# A Minibinder Against a DUF4258 Domain

A phenylalanine on one of the target's helices stood out in this site, flanked by other aromatic side chains and facing two of the binder's helices. The target was a DUF4258 domain-containing protein from the Patescibacteria group, and the binder was a helical minibinder of 79 residues. All structures and binding effects here were computed, and none was tested by experiment.

Target sequence: MAKFIQSANLFEVRSVLGKNIRTTKRYWEFIVKFKHAELENKLPEVLKTIQKAQFVYQDTEHKEIFLYYYKINKHWICAVCRHLSQDGFLVTAYLTAKSKRRGIKVWPKKK

Starting binder: DEEKRIKEAIEIYKDLVKEGNKEQANLVLYALAKIYEKQGGKEEEAEEVYKERRRRYGSSVSSAAPSSLASILDKYDNQ

Folding the sequences together gives this model.
């Protein structure tokens, strides 16, 4: 159990698009402390957003960048992820209003 | 205070390097440079951070890559 510390600092979830998305405790601390303090203690919600996103958009300028959206109470969480060939990682996350979606919708799938 | 924030950013950077997280470490160096830029009289420190960022990550990032993670953070940090 004491030797398991390395894996305890890694978080990985499978997204609605089937991509394994990872982050670490240290990188999450950077996001909260330097970018989006409103997300302190909300990493579980950000991971849920990736896992169960209601909508996903692809960035038009950066085709490897995907925006995962999930509604919690009055706000949407957006988790911005970079997809790589084998996996992906969390780039940033924030709370946003419904009207702030950007890019080309890729989830849910079209008929 | 800003000196505490600088120390925290440096420690996060070091730990991300140990984790092998090059792209994330690059983003933290960018944030550190921005902290120095916002302080008056710290322009030399900011330039040294930008030089280190270019030396360590600029040449290892393919010029064929369509985007920079720093530009992605800037794009979405205004929320």
């Amino acid at each position: 159990m004491a030797k398991f510390i390395q894996s305890a600092n890694l978080f990985e979830v499978r997204s609605v698009l089937g991509k394994n998305i990872r982050t670490t405790k240290r990188y999450w601390e950077f996001i909260v402390k330097f970018k989006h303090a409103e997300l302190e203690n909300k990493l579980p919600e950000v991971l849920k957003t990736i896992q169960k996103a209601q909508f996903v958009y692809q960035d038009t300028e950066h085709k490897e960048i995907f925006l995962y959206y999930y509604k919690i109470n009055k706000h949407w969480i957006c988790a911005v992820c970079r997809h790589l060939s084998q996996d992906g990682f969390l780039v940033t996350a924030y709370l946003t209003a419904k009207s702030k979606r950007r890019g080309i919708k890729v989830w849910p799938k079209k008929k | 205070d800003e000196e505490k924030r600088i120390k925290e950013a440096i420690e996060i950077y070091k730990d991300l390097v140990k984790e092998g997280n090059k792209e994330q470490a690059n983003l933290v160096l960018y944030a550190l440079a921005k902290i120095y830029e916002k302080q008056g009289g710290k322009e030399e420190e900011a330039e040294e951070v930008y030089k280190e960022r270019r030396r360590r990550y600029g040449s290892s990032v393919s010029s064929a890559a369509p985007s920079s993670l720093a530009s992605i953070l800037d794009k979405y940090d205004n929320q």

Each variant was made from the baseline, the best design up to that point, and compared with it.

## Helix 1 and the target's helical face

Introducing E to K at binder position 11 kept the predicted affinity about the same. E11 had only grazed the target's R26, and the lysine put a like charge near that arginine. The lack of a clear penalty suggested a peripheral position. The baseline stayed.

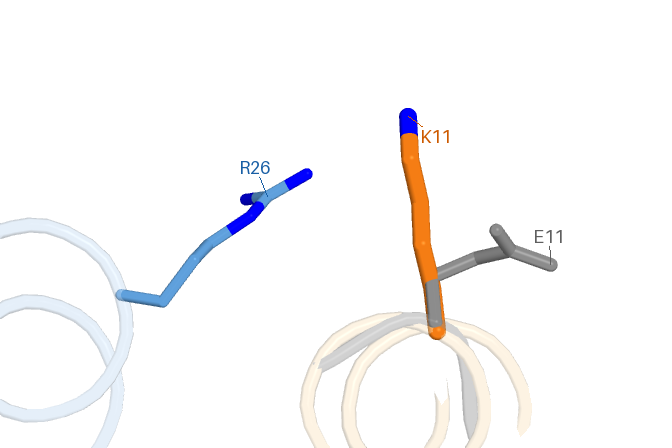
E to K at position 11 near target R26, with the old side chain in gray, the new one in orange and target residues in blue. The close-ups each come from a single predicted structure, whose polar contacts are dashed; a bond that most other predictions lack is treated as absent in the text.

When A to L at position 9 was modeled, the complex was stabilized. Alanine had touched the target's F34, whereas leucine reached both F30 and F34. The larger nonpolar side chain probably covered these rings more fully. This variant became the baseline.

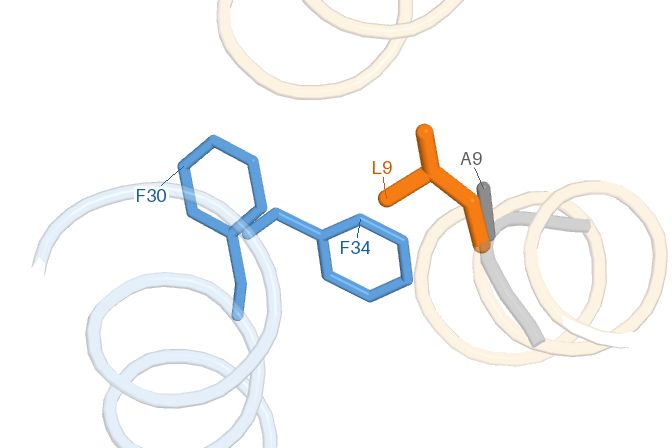
A to L at position 9, beside target F30 and F34.

The predicted affinity conferred by E to D at position 11 roughly equaled the baseline's. Like glutamate, the shorter acid only brushed the target's R26. Neither charge nor length seemed to matter much here, and E11 was retained.

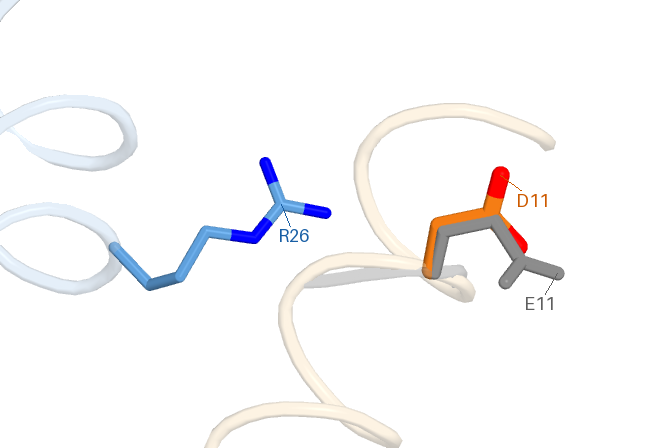
E to D at position 11, near target R26.

## Helices 2 and 4 along the target's strands

The binder with Y to H at position 76 was expected to bind about as avidly as the baseline. Histidine kept tyrosine's contacts with the target's L67 and V80, but lost the contact with Y94 and the hydrogen bond to D59. A ring against the aliphatic residues was apparently enough. The mutation was not kept.

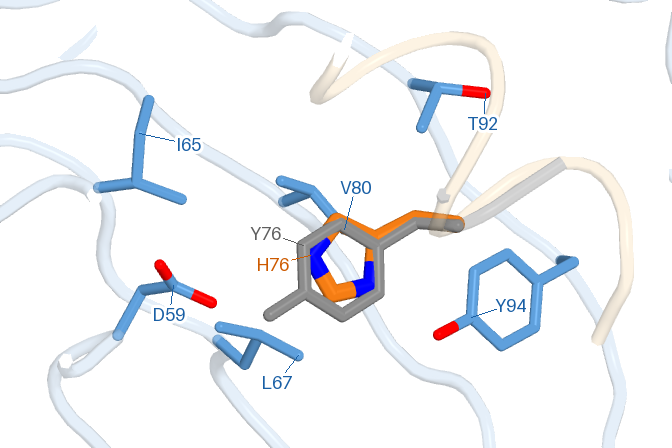
Y to H at position 76, among target D59, I65, L67, V80, T92 and Y94.

E to W at position 23 with I to V at position 72 gave a likely better binder. E23 had formed a salt bridge with the target's R82 and touched F89. Tryptophan lay against both, plausibly because its broad ring suits arginine and aromatic neighbors alike. Valine kept isoleucine's contacts with the target's H62 and I65. This variant could not separate the mutations, and both entered the baseline.

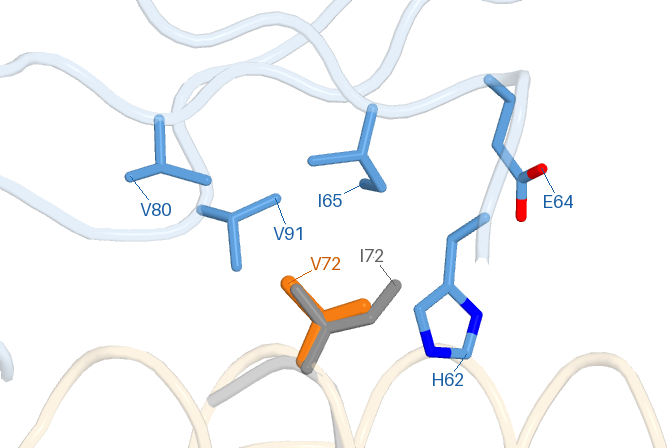
I to V at position 72, near target H62, E64, I65, V80 and V91.

## The edges of the site

With R to M at position 5 and K to N at position 75, predicted binding weakened sharply. Methionine still touched the target's F34 but lacked arginine's hydrogen bond to the K33 backbone. Asparagine gave up lysine's salt bridges to the target's D59 and E61, and only skimmed R102. Either loss of polar anchoring could have contributed, and the pair was discarded.

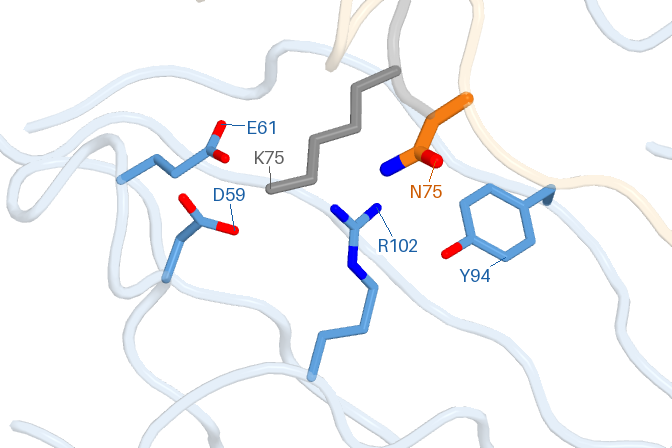
K to N at position 75, with target D59, E61, Y94 and R102.

Introducing A to E at position 65 left the predicted affinity essentially unchanged. Neither side chain made lasting contact with the target, so the new charge had no evident partner. The baseline kept alanine.

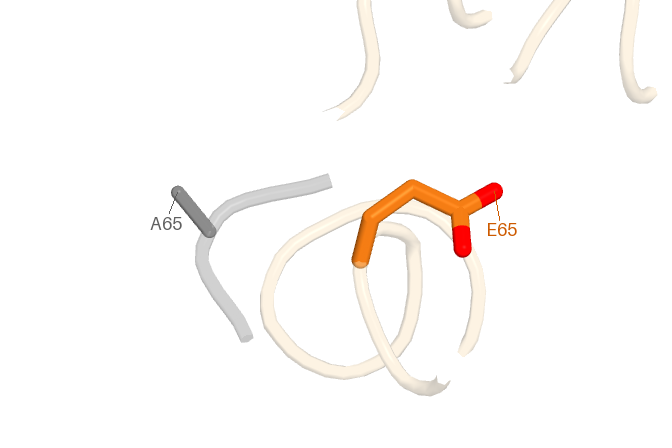
A to E at position 65, with the old binder overlaid on the new pose and no target residue close enough to draw.

## Around the target's F30 and F34

When E to K at position 8, L to M at 16, I to V at 35 and L to E at 73 were modeled together, the complex was greatly destabilized. K8 exchanged a salt bridge with the target's K33 for one with E29 and touched F34, but also approached the like-charged R26. M16 kept the contact with target Y27 and added R26. The shorter V35 no longer reached target F34, and E73 replaced leucine's packing against target K35 with a salt bridge. The new ion pairs apparently could not offset repulsion or lost nonpolar contact, although no single cause was isolated. All were dropped.

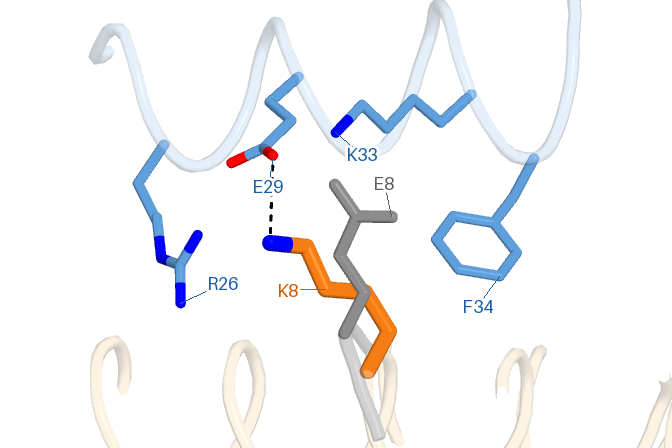
E to K at position 8, with target R26, E29, K33 and F34.

The predicted affinity conferred by L to V at position 9 with I to Y at position 12 trailed the baseline's. Both positions still touched the target's F30 and F34, and tyrosine also reached R26 and E29. Valine may have filled the space less well, or tyrosine may have been too bulky, but the contacts alone did not explain the decline. Neither was kept.

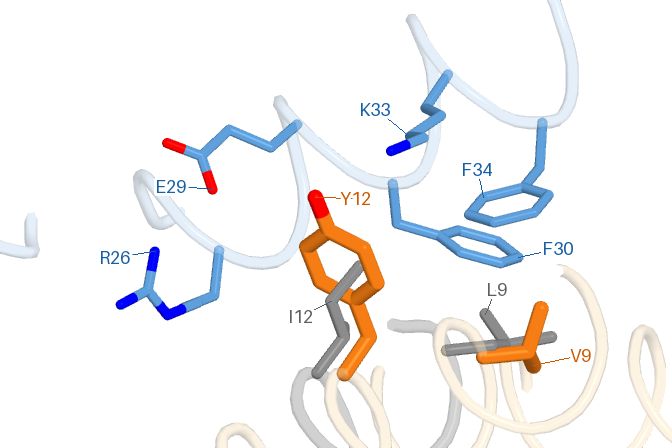
L to V at position 9 and I to Y at position 12, with target R26, E29, F30, K33 and F34.

The binder with V to Q at position 28 was expected to bind far less avidly than the baseline. Valine had rested against the target's F30, while the glutamine variant could not be placed reliably, so its contacts were unknown. A longer, polar side chain probably fitted poorly in a spot suited to a compact nonpolar one. V28 stayed.

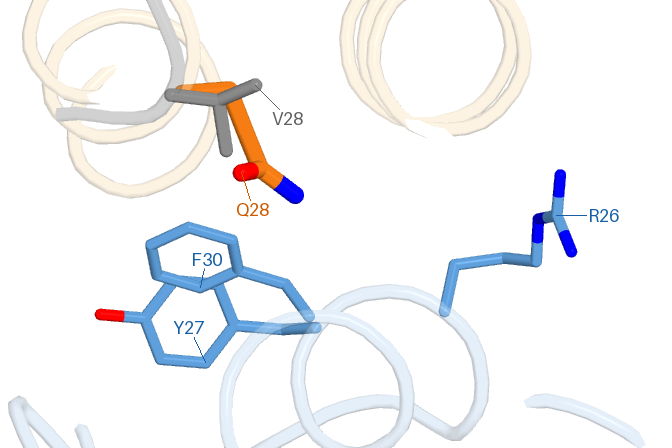
V to Q at position 28, near target R26, Y27 and F30.

N to E at position 21, A to T at 31, A to G at 33 and L to M at 73 together gave a likely better binder. Asparagine had only grazed the target's T24, whereas E21 settled against it and formed a salt bridge with R22. T31 kept alanine's contact with target F30, and binder position 33 stayed clear of the target. M73 retained the contact with target K35 and also reached F30. The charge pairing and fuller cover of the ring were plausible contributors, but neither was isolated. The whole set joined the baseline.

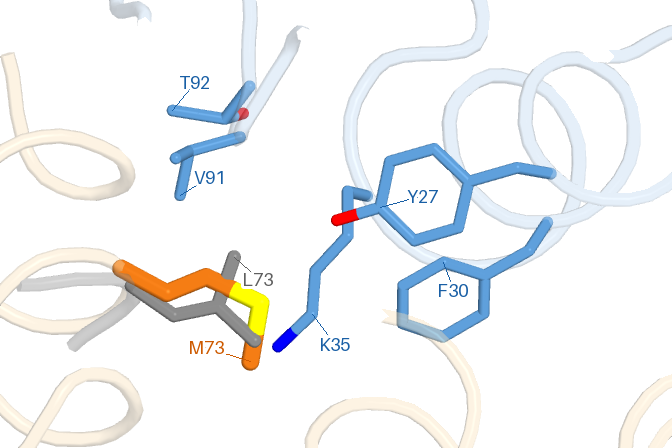
L to M at position 73, with target Y27, F30, K35, V91 and T92.

## The binder's outer positions

With A to E at position 65, now in the updated baseline, predicted binding held steady. Once again, neither residue engaged the target consistently, and the mutation was left out.

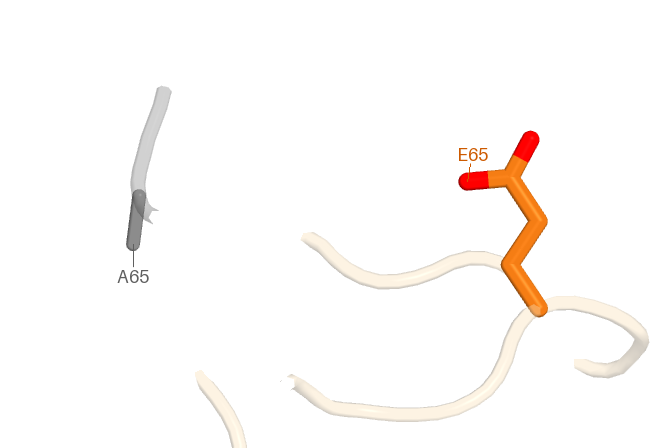
A to E at position 65, with the old binder overlaid on the new pose and no target residue in drawing range.

Introducing E to D at position 2 preserved the predicted affinity. This conservative swap near the start of helix 1 made no stable target contact before or after. The baseline was unchanged.

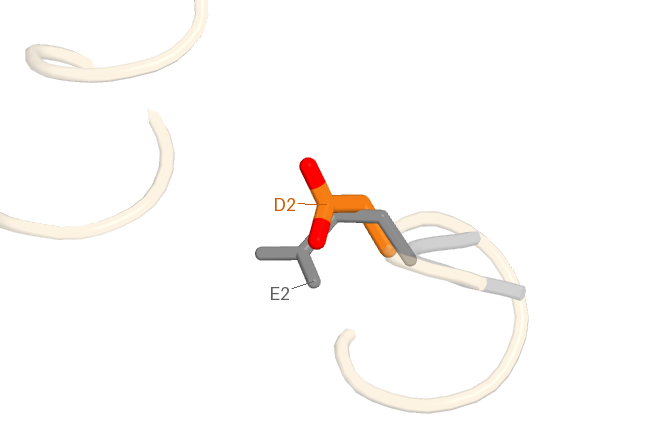
E to D at position 2, with no target residue close enough to draw.

When P to L at position 66 was modeled, the complex was stabilized. Neither residue held a contact with the target, so the effect was presumably indirect. Elsewhere, binder Q24 gained hydrogen bonds to the target's T23 and L90 backbone, and binder T31 gained one to K35, while binder E19, L69 and M73 lost some packing. Proline constrains the backbone, and replacing it may have let helix 4 and its neighbors settle differently. This variant became the baseline.

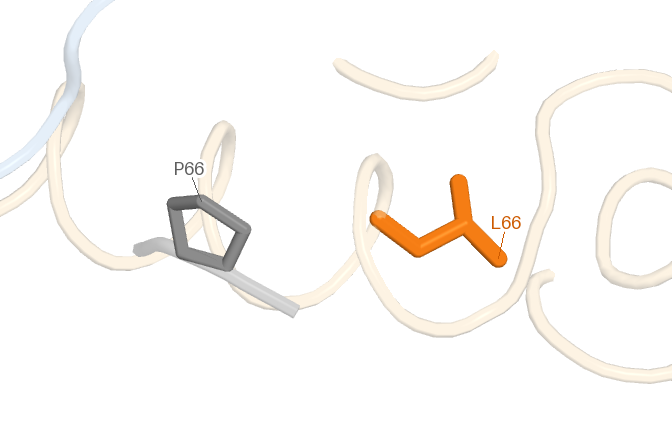
P to L at position 66, with the old binder overlaid on the new pose and no target residue nearby to draw.

## Helix 2 and its neighbors

The predicted affinity conferred by W to E at position 23 with M to L at position 73 fell short of the baseline's. Tryptophan had covered the target's R82, L84 and F89, while glutamate touched only F89 and did not recover its earlier salt bridge. Leucine met target K35 instead of F30. Binder Q24 also lost its hydrogen bonds. Either reversion might have been responsible, and both were set aside.

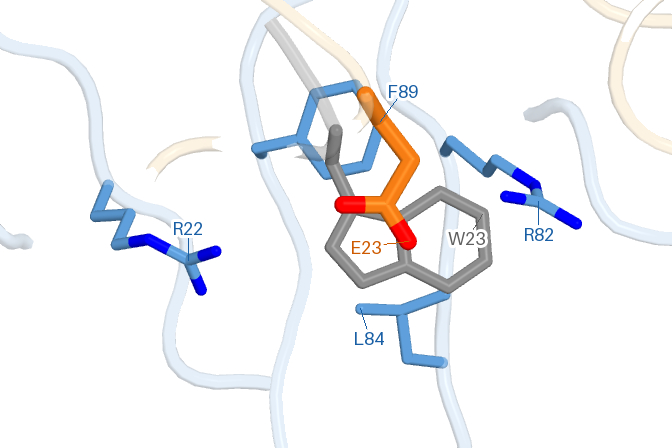
W to E at position 23, with target R22, R82, L84 and F89.

The binder with W to E at position 23 alone was expected to bind less avidly than the baseline. Glutamate again touched only the target's F89, binder Q24 lost its hydrogen bonds, and binder L27 lost contact with target Y27. This isolated the value of tryptophan, which probably both covered its own patch and helped seat helix 2. W23 stayed.

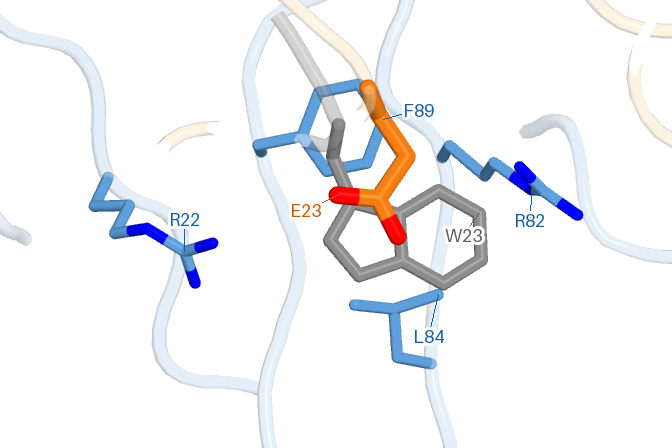
The single mutation W to E at position 23, beside target R22, R82, L84 and F89.

R to L at position 5, L to I at 9, V to L at 28 and V to I at 49 together gave a likely much poorer binder. L5 still touched the target's F34, but I9 lost F30 and kept only F34. L28 met target Y27 and F30 as valine had, and position 49 remained outside the interface. Binder Q24 and T31 lost their hydrogen bonds to the target. Altered side-chain shapes may have shifted the helices, though no single mutation could be blamed. None was kept.

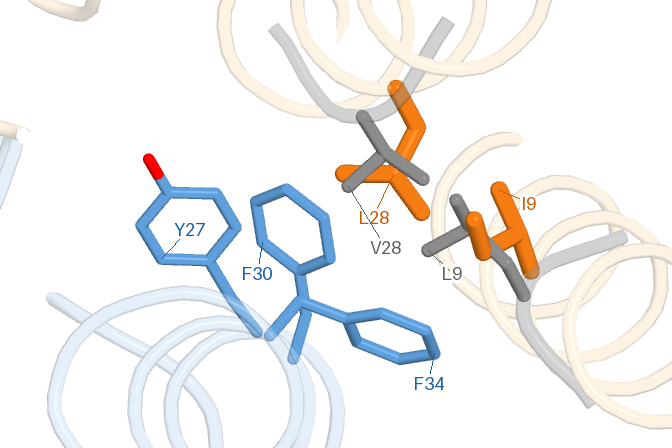
V to L at position 28 and L to I at position 9, with target Y27, F30 and F34.

## The whole interface

The best design overall was the variant that introduced L66. It also carried L9, E21, W23, T31, G33, V72 and M73. Its modeled interface was confident, and it was predicted to bind far better than the starting binder.

Final binder: DEEKRIKELIEIYKDLVKEGEKWQANLVLYTLGKIYEKQGGKEEEAEEVYKERRRRYGSSVSSAALSSLASVMDKYDNQ

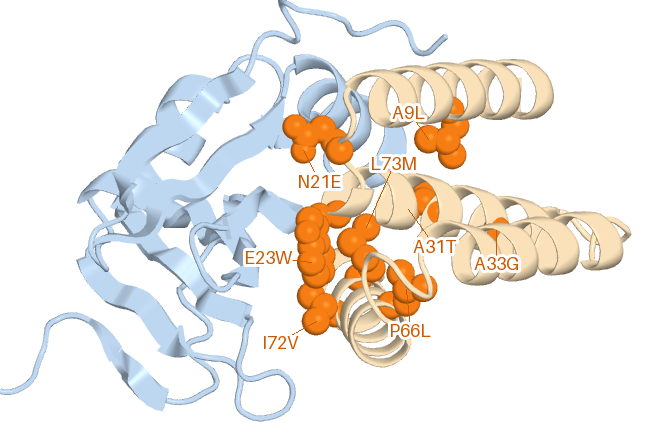
The final complex, with the target in pale blue, the binder in pale orange and side chains that differ from the start as orange spheres.

The predictions favored close-fitting, largely nonpolar cover for the target's Y27, F30 and F34. Leucine at binder position 9 and a compact valine at 28 had the most direct support, with I12, L16, I35 and M73 completing that surface. They also favored tryptophan at 23 against the target's R82, L84 and F89, and leucine over proline at 66. Position 76 accepted either tyrosine or histidine against target L67 and V80.

Around this core, the favored design matched charges: binder E8 with target K33, D15 with R26, E21 with R22, and K75 with D59 and E61. These pairs were never tested singly. Binder positions 2, 11 and 65 tolerated the substitutions tried.

The predictions argued most directly against glutamine at 28 and glutamate at 23. Less certainly, because these came in combinations, they discouraged replacing R5 or K75, putting lysine at 8 or glutamate at 73, and reshaping the side chains around the target's F30 and F34 with tyrosine at 12, leucine at 28 or valine at 35.